Mutating a minibinder against a DUF3575 domain-containing protein

The target is a DUF3575 domain-containing protein from Cytophagales.

Target sequence: MKKTGVLIGFIMMLMALQAQAQDYGTAVGLRLSPFWGASIKHFISGTDALEGIVHSRWHAFKVTGLWERHTPAFREPGLKFYYGAGAHLGATSGRYYNDSYYNRGRLILGIDGILGLEYTVQDASVPLSASLDWKPAFDLAPFAGFWGSELALSVRYTF

Starting binder sequence: QSLRERRRELRKALKKLEKKALKALIKALEDDDDDDDEDEDVYALFKAMPAYAIVQMAKLVLDNSNGKNGEAGLIIAEAFVDMVEDILN

Predicted structure:
């Protein structure tokens, strides 16, 4: 008899029921992390969102895609903690990446983690959210490299 | 300048920038007689793709900000136009 499996299934069902509500479907806005960027976040369920980021960084242009799970934070309406992972693709101009001279442009590939806090305004007449996150990035090509200092402030129009 | 007029001007600018970004994207994807320039083609692609994406984001904000706090949406879209112009020009 597998009473443990039934209990785990019931607990998982209860957890799924608690994780139903997002504050908005889609949000688009600005992301500041030493450089200006653009961000879109779209919820695919009550807790999970996909985020796309377009930004420049030290002689490179990058796009980043992230999966993020959102959970209520500090029991405050509209305040969500989020964490997730993703990947980025980009290219350098070839001459000035990390203050080094290269003869050619290079493809940048890598993976990302993210940890953040988001507040969505609970007044429906004010369709805005703001977030602060830490997004560590690990370049896998052309050279392995770690970028652990990206902190970003974002403001998005929600709808 | 009125909010409606600013929105109209932004939509005109976005049409122009969308065409430019798409043209750049198509050019970056075309075969080159000189294969030695592959790294420049990759960089050109990763300029044109972000520019096109930001144009689409700006259009999405404009389409969804007509009523509530339309100025906030407009400010974000204006910043996106500036970003695209910096990328493509």
């Amino acid at each position: 008899m597998k009473k443990t499996g039934v209990l785990i299934g019931f607990i998982m069902m209860l957890m799924a029921l608690q994780a139903q509500a997002q504050d908005y479907g889609t949000a688009v806005g600005l992301r500041l992390s030493p450089f200006w960027g653009a961000s879109i976040k779209h919820f695919i369920s009550g807790t999970d969102a996909l985020e796309g980021i377009v930004h420049s960084r030290w002689h490179a242009f990058k796009v980043t895609g992230l999966w993020e799970r959102h959970t209520p934070a500090f029991r405050e309406p509209g305040l969500k903690f989020y964490y997730g992972a993703g990947a980025h693709l980009g290219a350098t101009s070839g001459r000035y990446y990390n203050d080094s001279y290269y003869n050619r442009g290079r493809l940048i590939l890598g993976i990302d983690g993210i940890l953040g806090l988001e507040y969505t305004v609970q007044d429906a007449s004010v369709p805005l959210s703001a977030s602060l996150d830490w997004k560590p990035a690990f370049d896998l090509a052309p050279f392995a490299g770690f970028w652990g200092s990206e902190l970003a402030l974002s403001v998005r129009y929600t709808f | 300048q009125s909010l409606r007029e600013r929105r109209r001007e932004l939509r005109k600018a976005l049409k122009k920038l969308e065409k430019k970004a798409l043209k750049a994207l198509i050019k970056a994807l075309e075969d080159d007689d000189d294969d030695d320039d592959e790294d420049e083609d990759v960089y050109a692609l990763f300029k044109a793709m972000p520019a096109y994406a930001i144009v689409q984001m700006a259009k999405l904000v404009l389409d969804n900000s007509n009523g509530k706090n339309g100025e906030a949406g407009l400010i974000i879209a204006e910043a996106f136009v500036d970003m695209v112009e910096d990328i493509l020009n």

All structures and outcomes here are computed predictions, and none has been tested in the laboratory.

1. What does Phe80Leu do to the starting binder, the first baseline? Phe80, in helix 3, lies against the target's Val28, Gly29, Leu30 and Ala38. Predicted binding is improved, and this candidate becomes the baseline. Leucine keeps only Leu30 and Ala38, and the binder's Ile76 leaves the target's Gly29. Lost contacts do not explain a gain, but a smaller hydrophobic side chain may sit more comfortably on these strands.

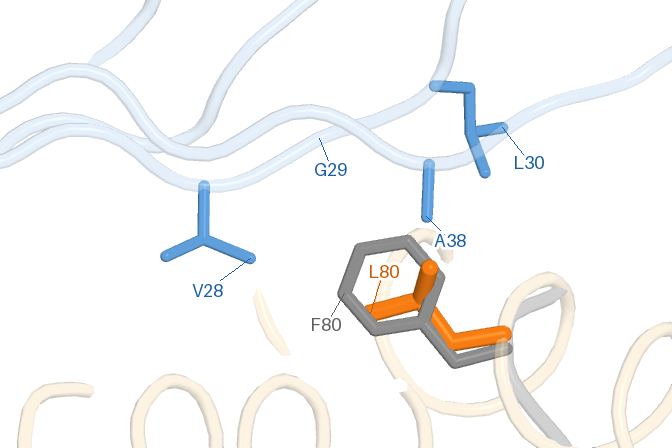
Phe80Leu by the target's Val28, Gly29, Leu30 and Ala38, with the old side chain gray, the new one orange and target residues blue. Dashes in these pictures mark polar contacts in a single prediction; the text goes by what most predictions agree on, which may be fewer bonds.

2. Is there room for Val61Phe in helix 2? Val61 rests on the target's Val28 and Tyr157. Predicted binding is greatly reduced, so the valine stays. The candidate has no reliable docked position from which to read contacts; the ring is probably too bulky for this space.

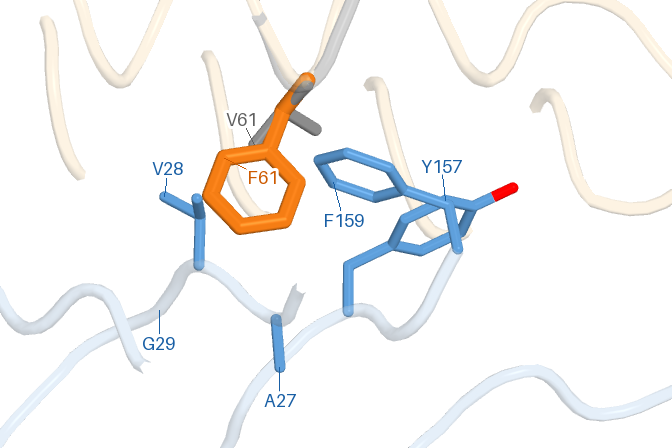
Val61Phe laid onto the earlier pose, near the target's Val28, Tyr157 and Phe159.

3. How does Tyr43His + Asn64Ile fare? Both sites are in helix 2, where Tyr43 covers the target's Phe61, Ala91, Thr92 and Ser93, and Asn64 meets its Phe159. The pair sharply reduces predicted binding and is discarded. No trustworthy complex emerges. Histidine's smaller, more polar ring may cover the patch poorly, but either mutation could be responsible.

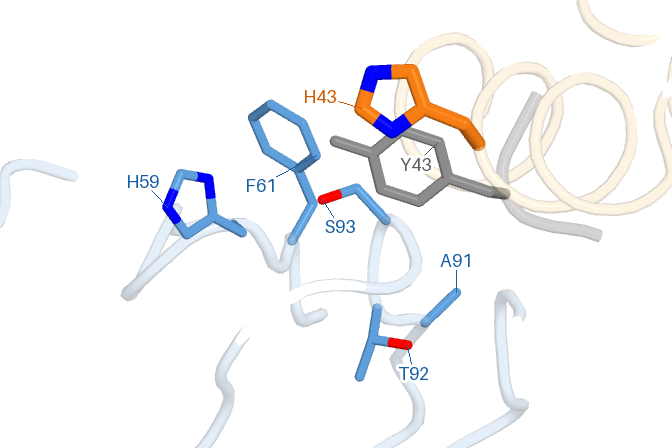
Tyr43His beside the target's His59, Phe61, Ala91, Thr92 and Ser93.

4. Does Asp33Glu matter? Asp33 sits in a binder loop, without lasting contact with the target. Predicted binding is unchanged, and the baseline stands. Glutamate finds no partner either, as might be expected when the same charge is extended a little, away from the interface.

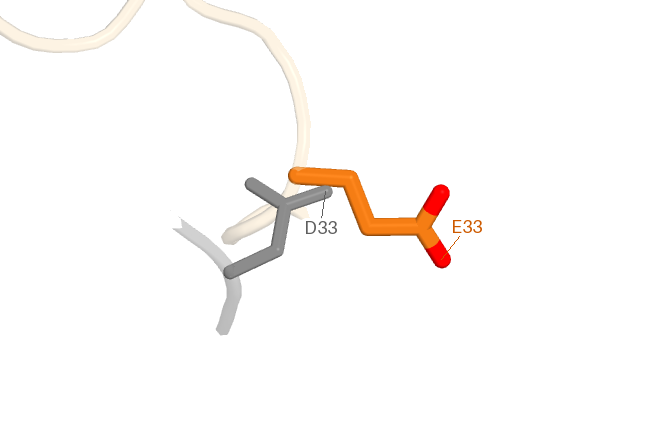
Asp33Glu, with no target residue near enough to draw.

5. What follows from Phe46Leu + Asn69Ile? Phe46, in helix 2, touches the target's Val6, Leu89, Gly90 and Ala91, while the loop residue Asn69 hydrogen-bonds to the backbone of the target's Ser125 and leans on its Pro127. With both mutations, predicted binding is reduced, and neither is kept. Leu46 reaches only Gly90 and Ala91, Ile69 holds no steady contact, and the binder's Ala72 loses the target's Tyr157. Thinner packing, the missing hydrogen bond or both could account for the decline.

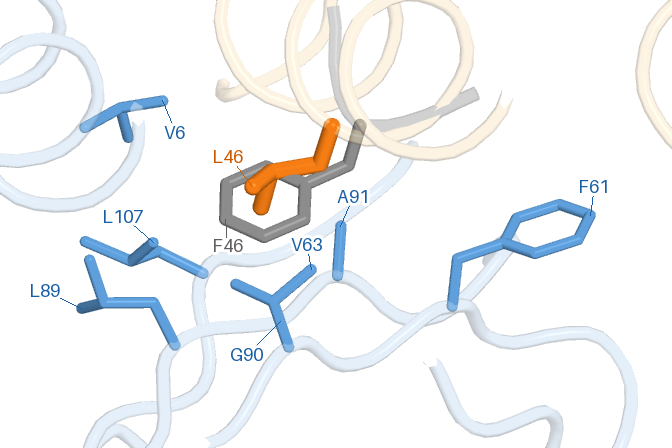
Phe46Leu among target residues including Val6, Leu89, Gly90 and Ala91.

6. What about Leu25Phe in helix 1? Leu25 only grazes the target's Phe10. The candidate leaves predicted binding unchanged and is set aside. The ring makes no stable contact, suggesting that this position is peripheral. Elsewhere, the binder's Asn64 gains a backbone hydrogen bond to the target's Tyr157, while its Leu80 slips off the target's Ala38.

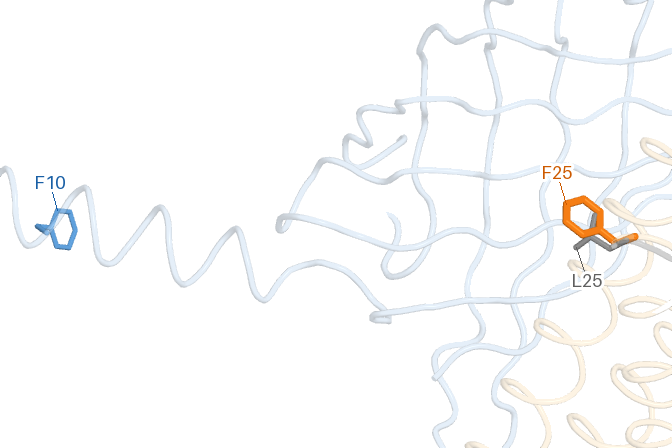
Leu25Phe near the target's Phe10.

7. How does the binder respond to Ala53Leu + Ser65Ala? Ala53, in helix 2, just brushes the target's Met13 and Val54, and Ser65, in the following loop, lies on its Tyr157. The result is improved predicted binding, and both mutations enter the baseline. Leu53 packs against the target's Val54 and Val63, while Ala65 stays on Tyr157. The binder also gains a backbone hydrogen bond from Asn64 to Tyr157 and packing from Asn69 to the target's Ser125. Leucine plausibly fills a hydrophobic gap and alanine may suit the aromatic neighbor, but their contributions cannot be separated.

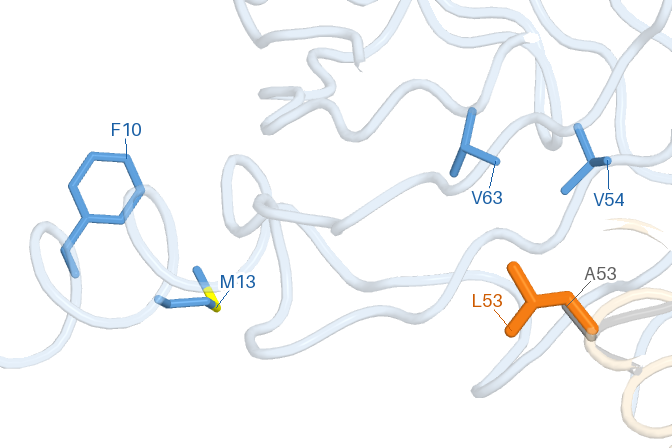
Ala53Leu with the target's Phe10, Met13, Val54 and Val63.

8. What is the effect of Asp39Asn? Asp39, in helix 2, contacts the target's Arg104 and Gly105 and forms a salt bridge with its Arg106. Predicted binding holds level, so the baseline is retained. Neutral asparagine gives up the bridge and only skims Arg104 and Gly105. The charge pair seems to add little, perhaps because water competes for it at the interface's edge.

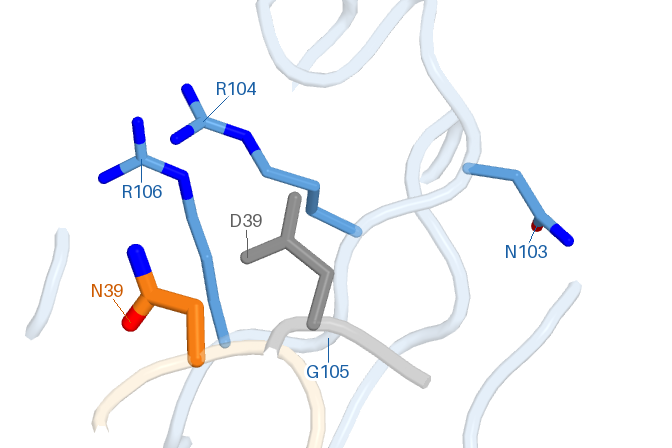
Asp39Asn next to the target's Arg104, Gly105 and Arg106.

9. Does Val42Thr make a difference? Val42, in helix 2, is in faint contact with the target's Ala91 and Leu107. Predicted binding is essentially unchanged, and valine remains. Threonine settles against Leu107, while the binder's Asn69 loses the target's Pro127. Its similar branched shape probably makes threonine an easy substitute here.

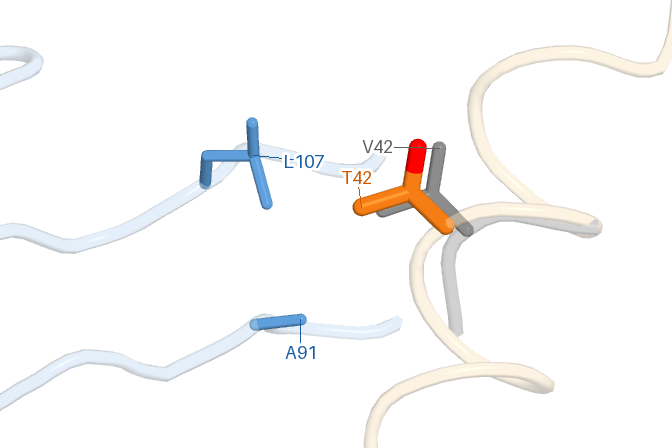
Val42Thr beside the target's Ala91 and Leu107.

10. Where does Asn69Gln + Ile87Met lead? The loop residue Asn69 now rests on the target's Ser125 and Pro127, and Ile87, in helix 3, on its Phe61. Predicted binding stays about the same, and the pair is not adopted. Both replacements keep those partners, likely because one remains a polar amide and the other hydrophobic.

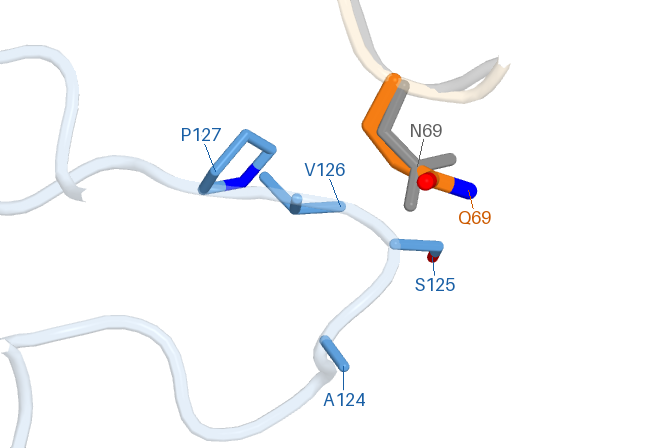
Asn69Gln along the target's Ala124, Ser125, Val126 and Pro127.

11. What happens with Asp39Glu + Val42Ala? In helix 2, Asp39 meets the target's Arg104 and Gly105 and pairs with its Arg106, while Val42 grazes its Ala91 and Leu107. The baseline stays, since predicted binding is unchanged. Neither new side chain keeps a steady contact, which suggests that this end of the helix bears little load.

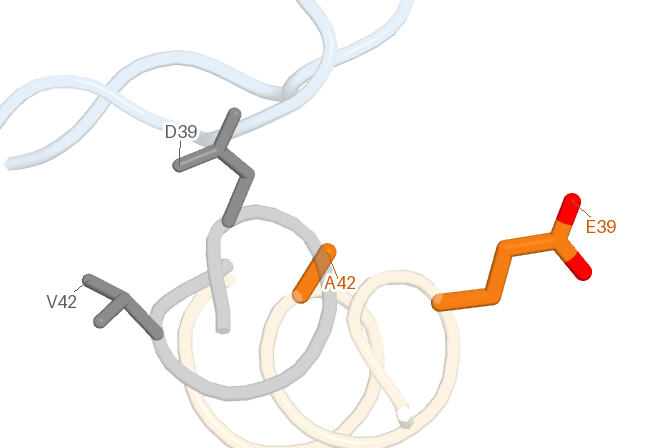
Asp39Glu + Val42Ala, with the old binder laid onto the new pose and no target residue close enough to draw.

12. What comes of Pro50Asn? Pro50 lies within helix 2, against the target's Val54 and Phe61. This mutation improves predicted binding and joins the baseline. Asparagine keeps both contacts and adds hydrogen bonds to the backbone of the target's His55 and Lys62, although the binder's Leu53 loses the target's Val63 and its Met83 loses the target's Trp36. The amide probably helps by satisfying backbone groups on these strands, and removing proline may also ease strain in the helix.

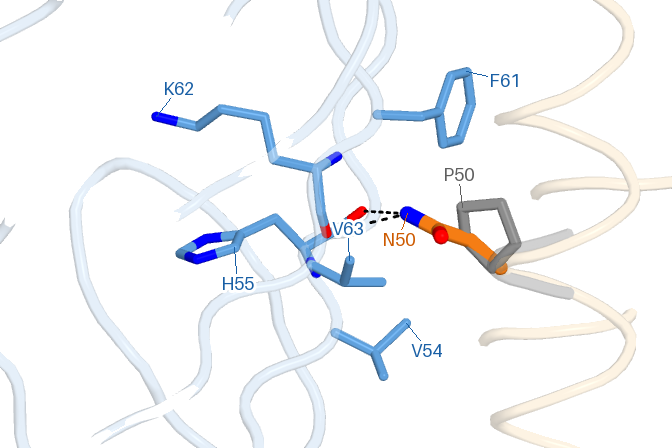
Pro50Asn with the target's Val54, His55, Phe61, Lys62 and Val63.

13. How does Asp39Glu behave alone on this baseline? Asp39 touches the target's Gly105 and Arg106, forming a salt bridge with the latter. Predicted binding is unchanged, and aspartate is retained. Glutamate touches only Gly105 despite carrying the same charge, further evidence that the bridge is dispensable.

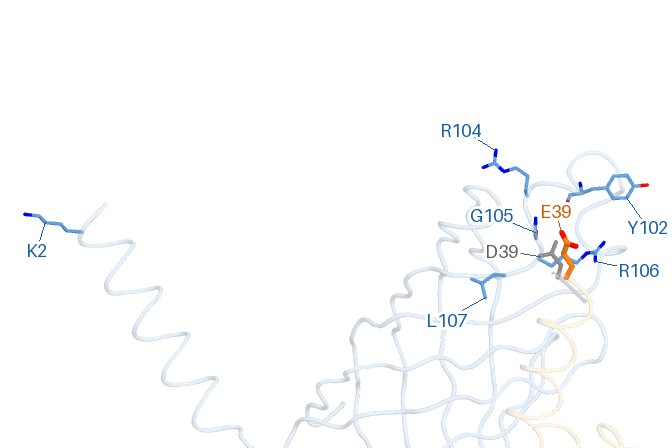
Asp39Glu near the target's Arg104, Gly105 and Arg106.

14. Does Asp41Ser have an effect? Asp41, in helix 2, has no regular partner on the target. Predicted binding shows no real change, so the mutation is dropped. Serine has no partner either, which likely explains the indifference. Elsewhere, the binder's Met49 and Met83 reach the target's Val63 and Trp36, respectively, and its Asp39 stops packing against the target's Arg106.

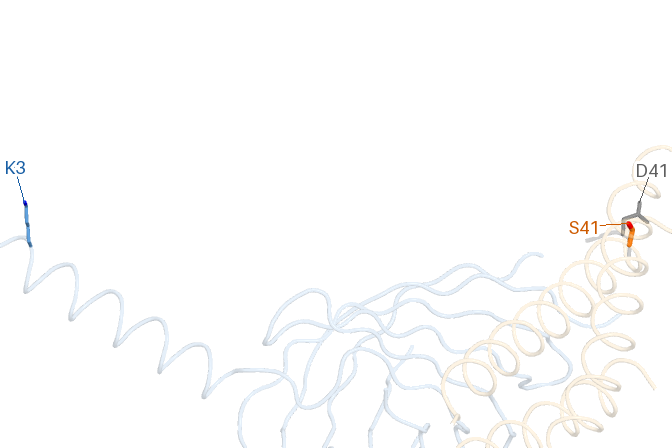
Asp41Ser with the target's Lys3.

15. And Val42Ala by itself? Val42, in helix 2, still only brushes the target's Ala91 and Leu107. Shortening it leaves predicted binding unchanged, and the baseline holds. Alanine keeps both light contacts, and the binder's Met83 regains the target's Trp36. Valine's extra methyl groups apparently contribute little.

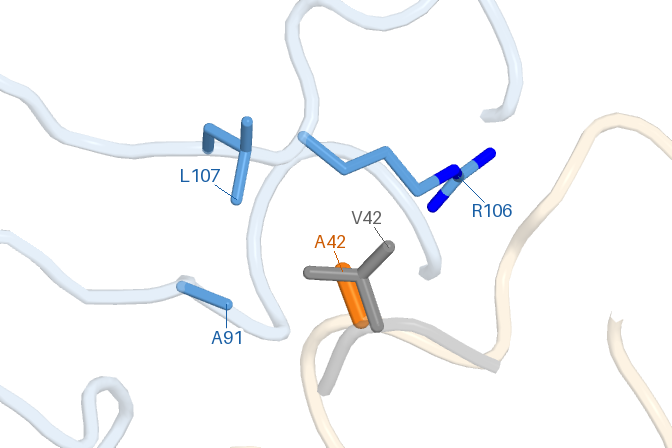
Val42Ala by the target's Ala91, Arg106 and Leu107.

16. What does Asp31Gln bring? Asp31, in a binder loop, makes no sustained contact with the target. Predicted binding is unchanged, and the mutation is not carried forward. Glutamine also goes unpartnered, so the charge here seems unimportant.

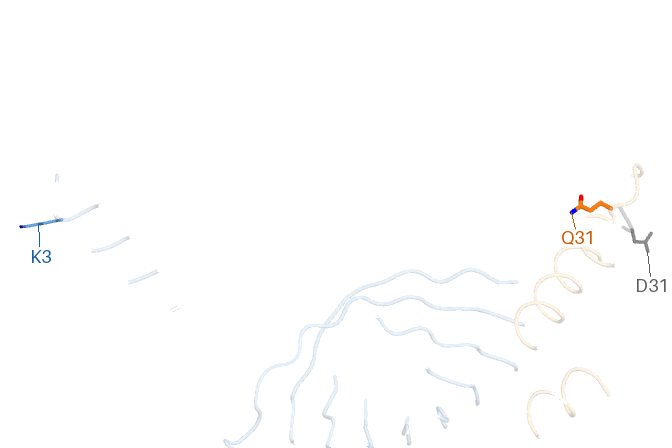
Asp31Gln with the target's Lys3.

The best design is candidate 12, which carries Pro50Asn + Ala53Leu + Ser65Ala + Phe80Leu. Its modelled interface is confident, and its predicted binding is greatly improved over the start.

Final binder sequence: QSLRERRRELRKALKKLEKKALKALIKALEDDDDDDDEDEDVYALFKAMNAYLIVQMAKLVLDNANGKNGEAGLIIAEALVDMVEDILN

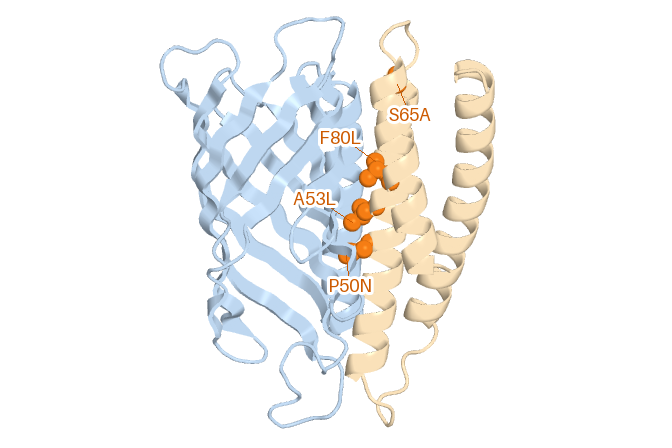
The final complex, with the target pale blue, the binder pale orange and the side chains that differ from the start as orange spheres.

What does this target want from a binder? The predictions favor a broad, mostly hydrophobic face on helices 2 and 3, laid across the target's strands. The binder's Tyr43 and Phe46 cover the target's Phe61 and its stretch from Leu89 to Ser93. These rings seem worth keeping, though each was replaced only in a paired mutation. The binder's Leu53, Ile54, Met57 and Val61 supply aliphatic packing around the target's Val54, Ala38 and Val28, while its Leu80 and Met83 meet the target's Leu30. Leucine is preferred to phenylalanine at binder position 80, and alanine at 65 was favored together with leucine at 53.

The predictions also favor amides where target backbone is within reach: asparagine at binder position 50, by the target's His55 and Lys62, and asparagine or glutamine at 69, by its Ser125. They argue against proline at 50, a bulky ring at 61, and the pairs Tyr43His + Asn64Ile and Phe46Leu + Asn69Ile. The mutations tried at binder positions 25, 31, 33, 39, 41 and 42 make little difference to predicted binding, even when a salt bridge is lost.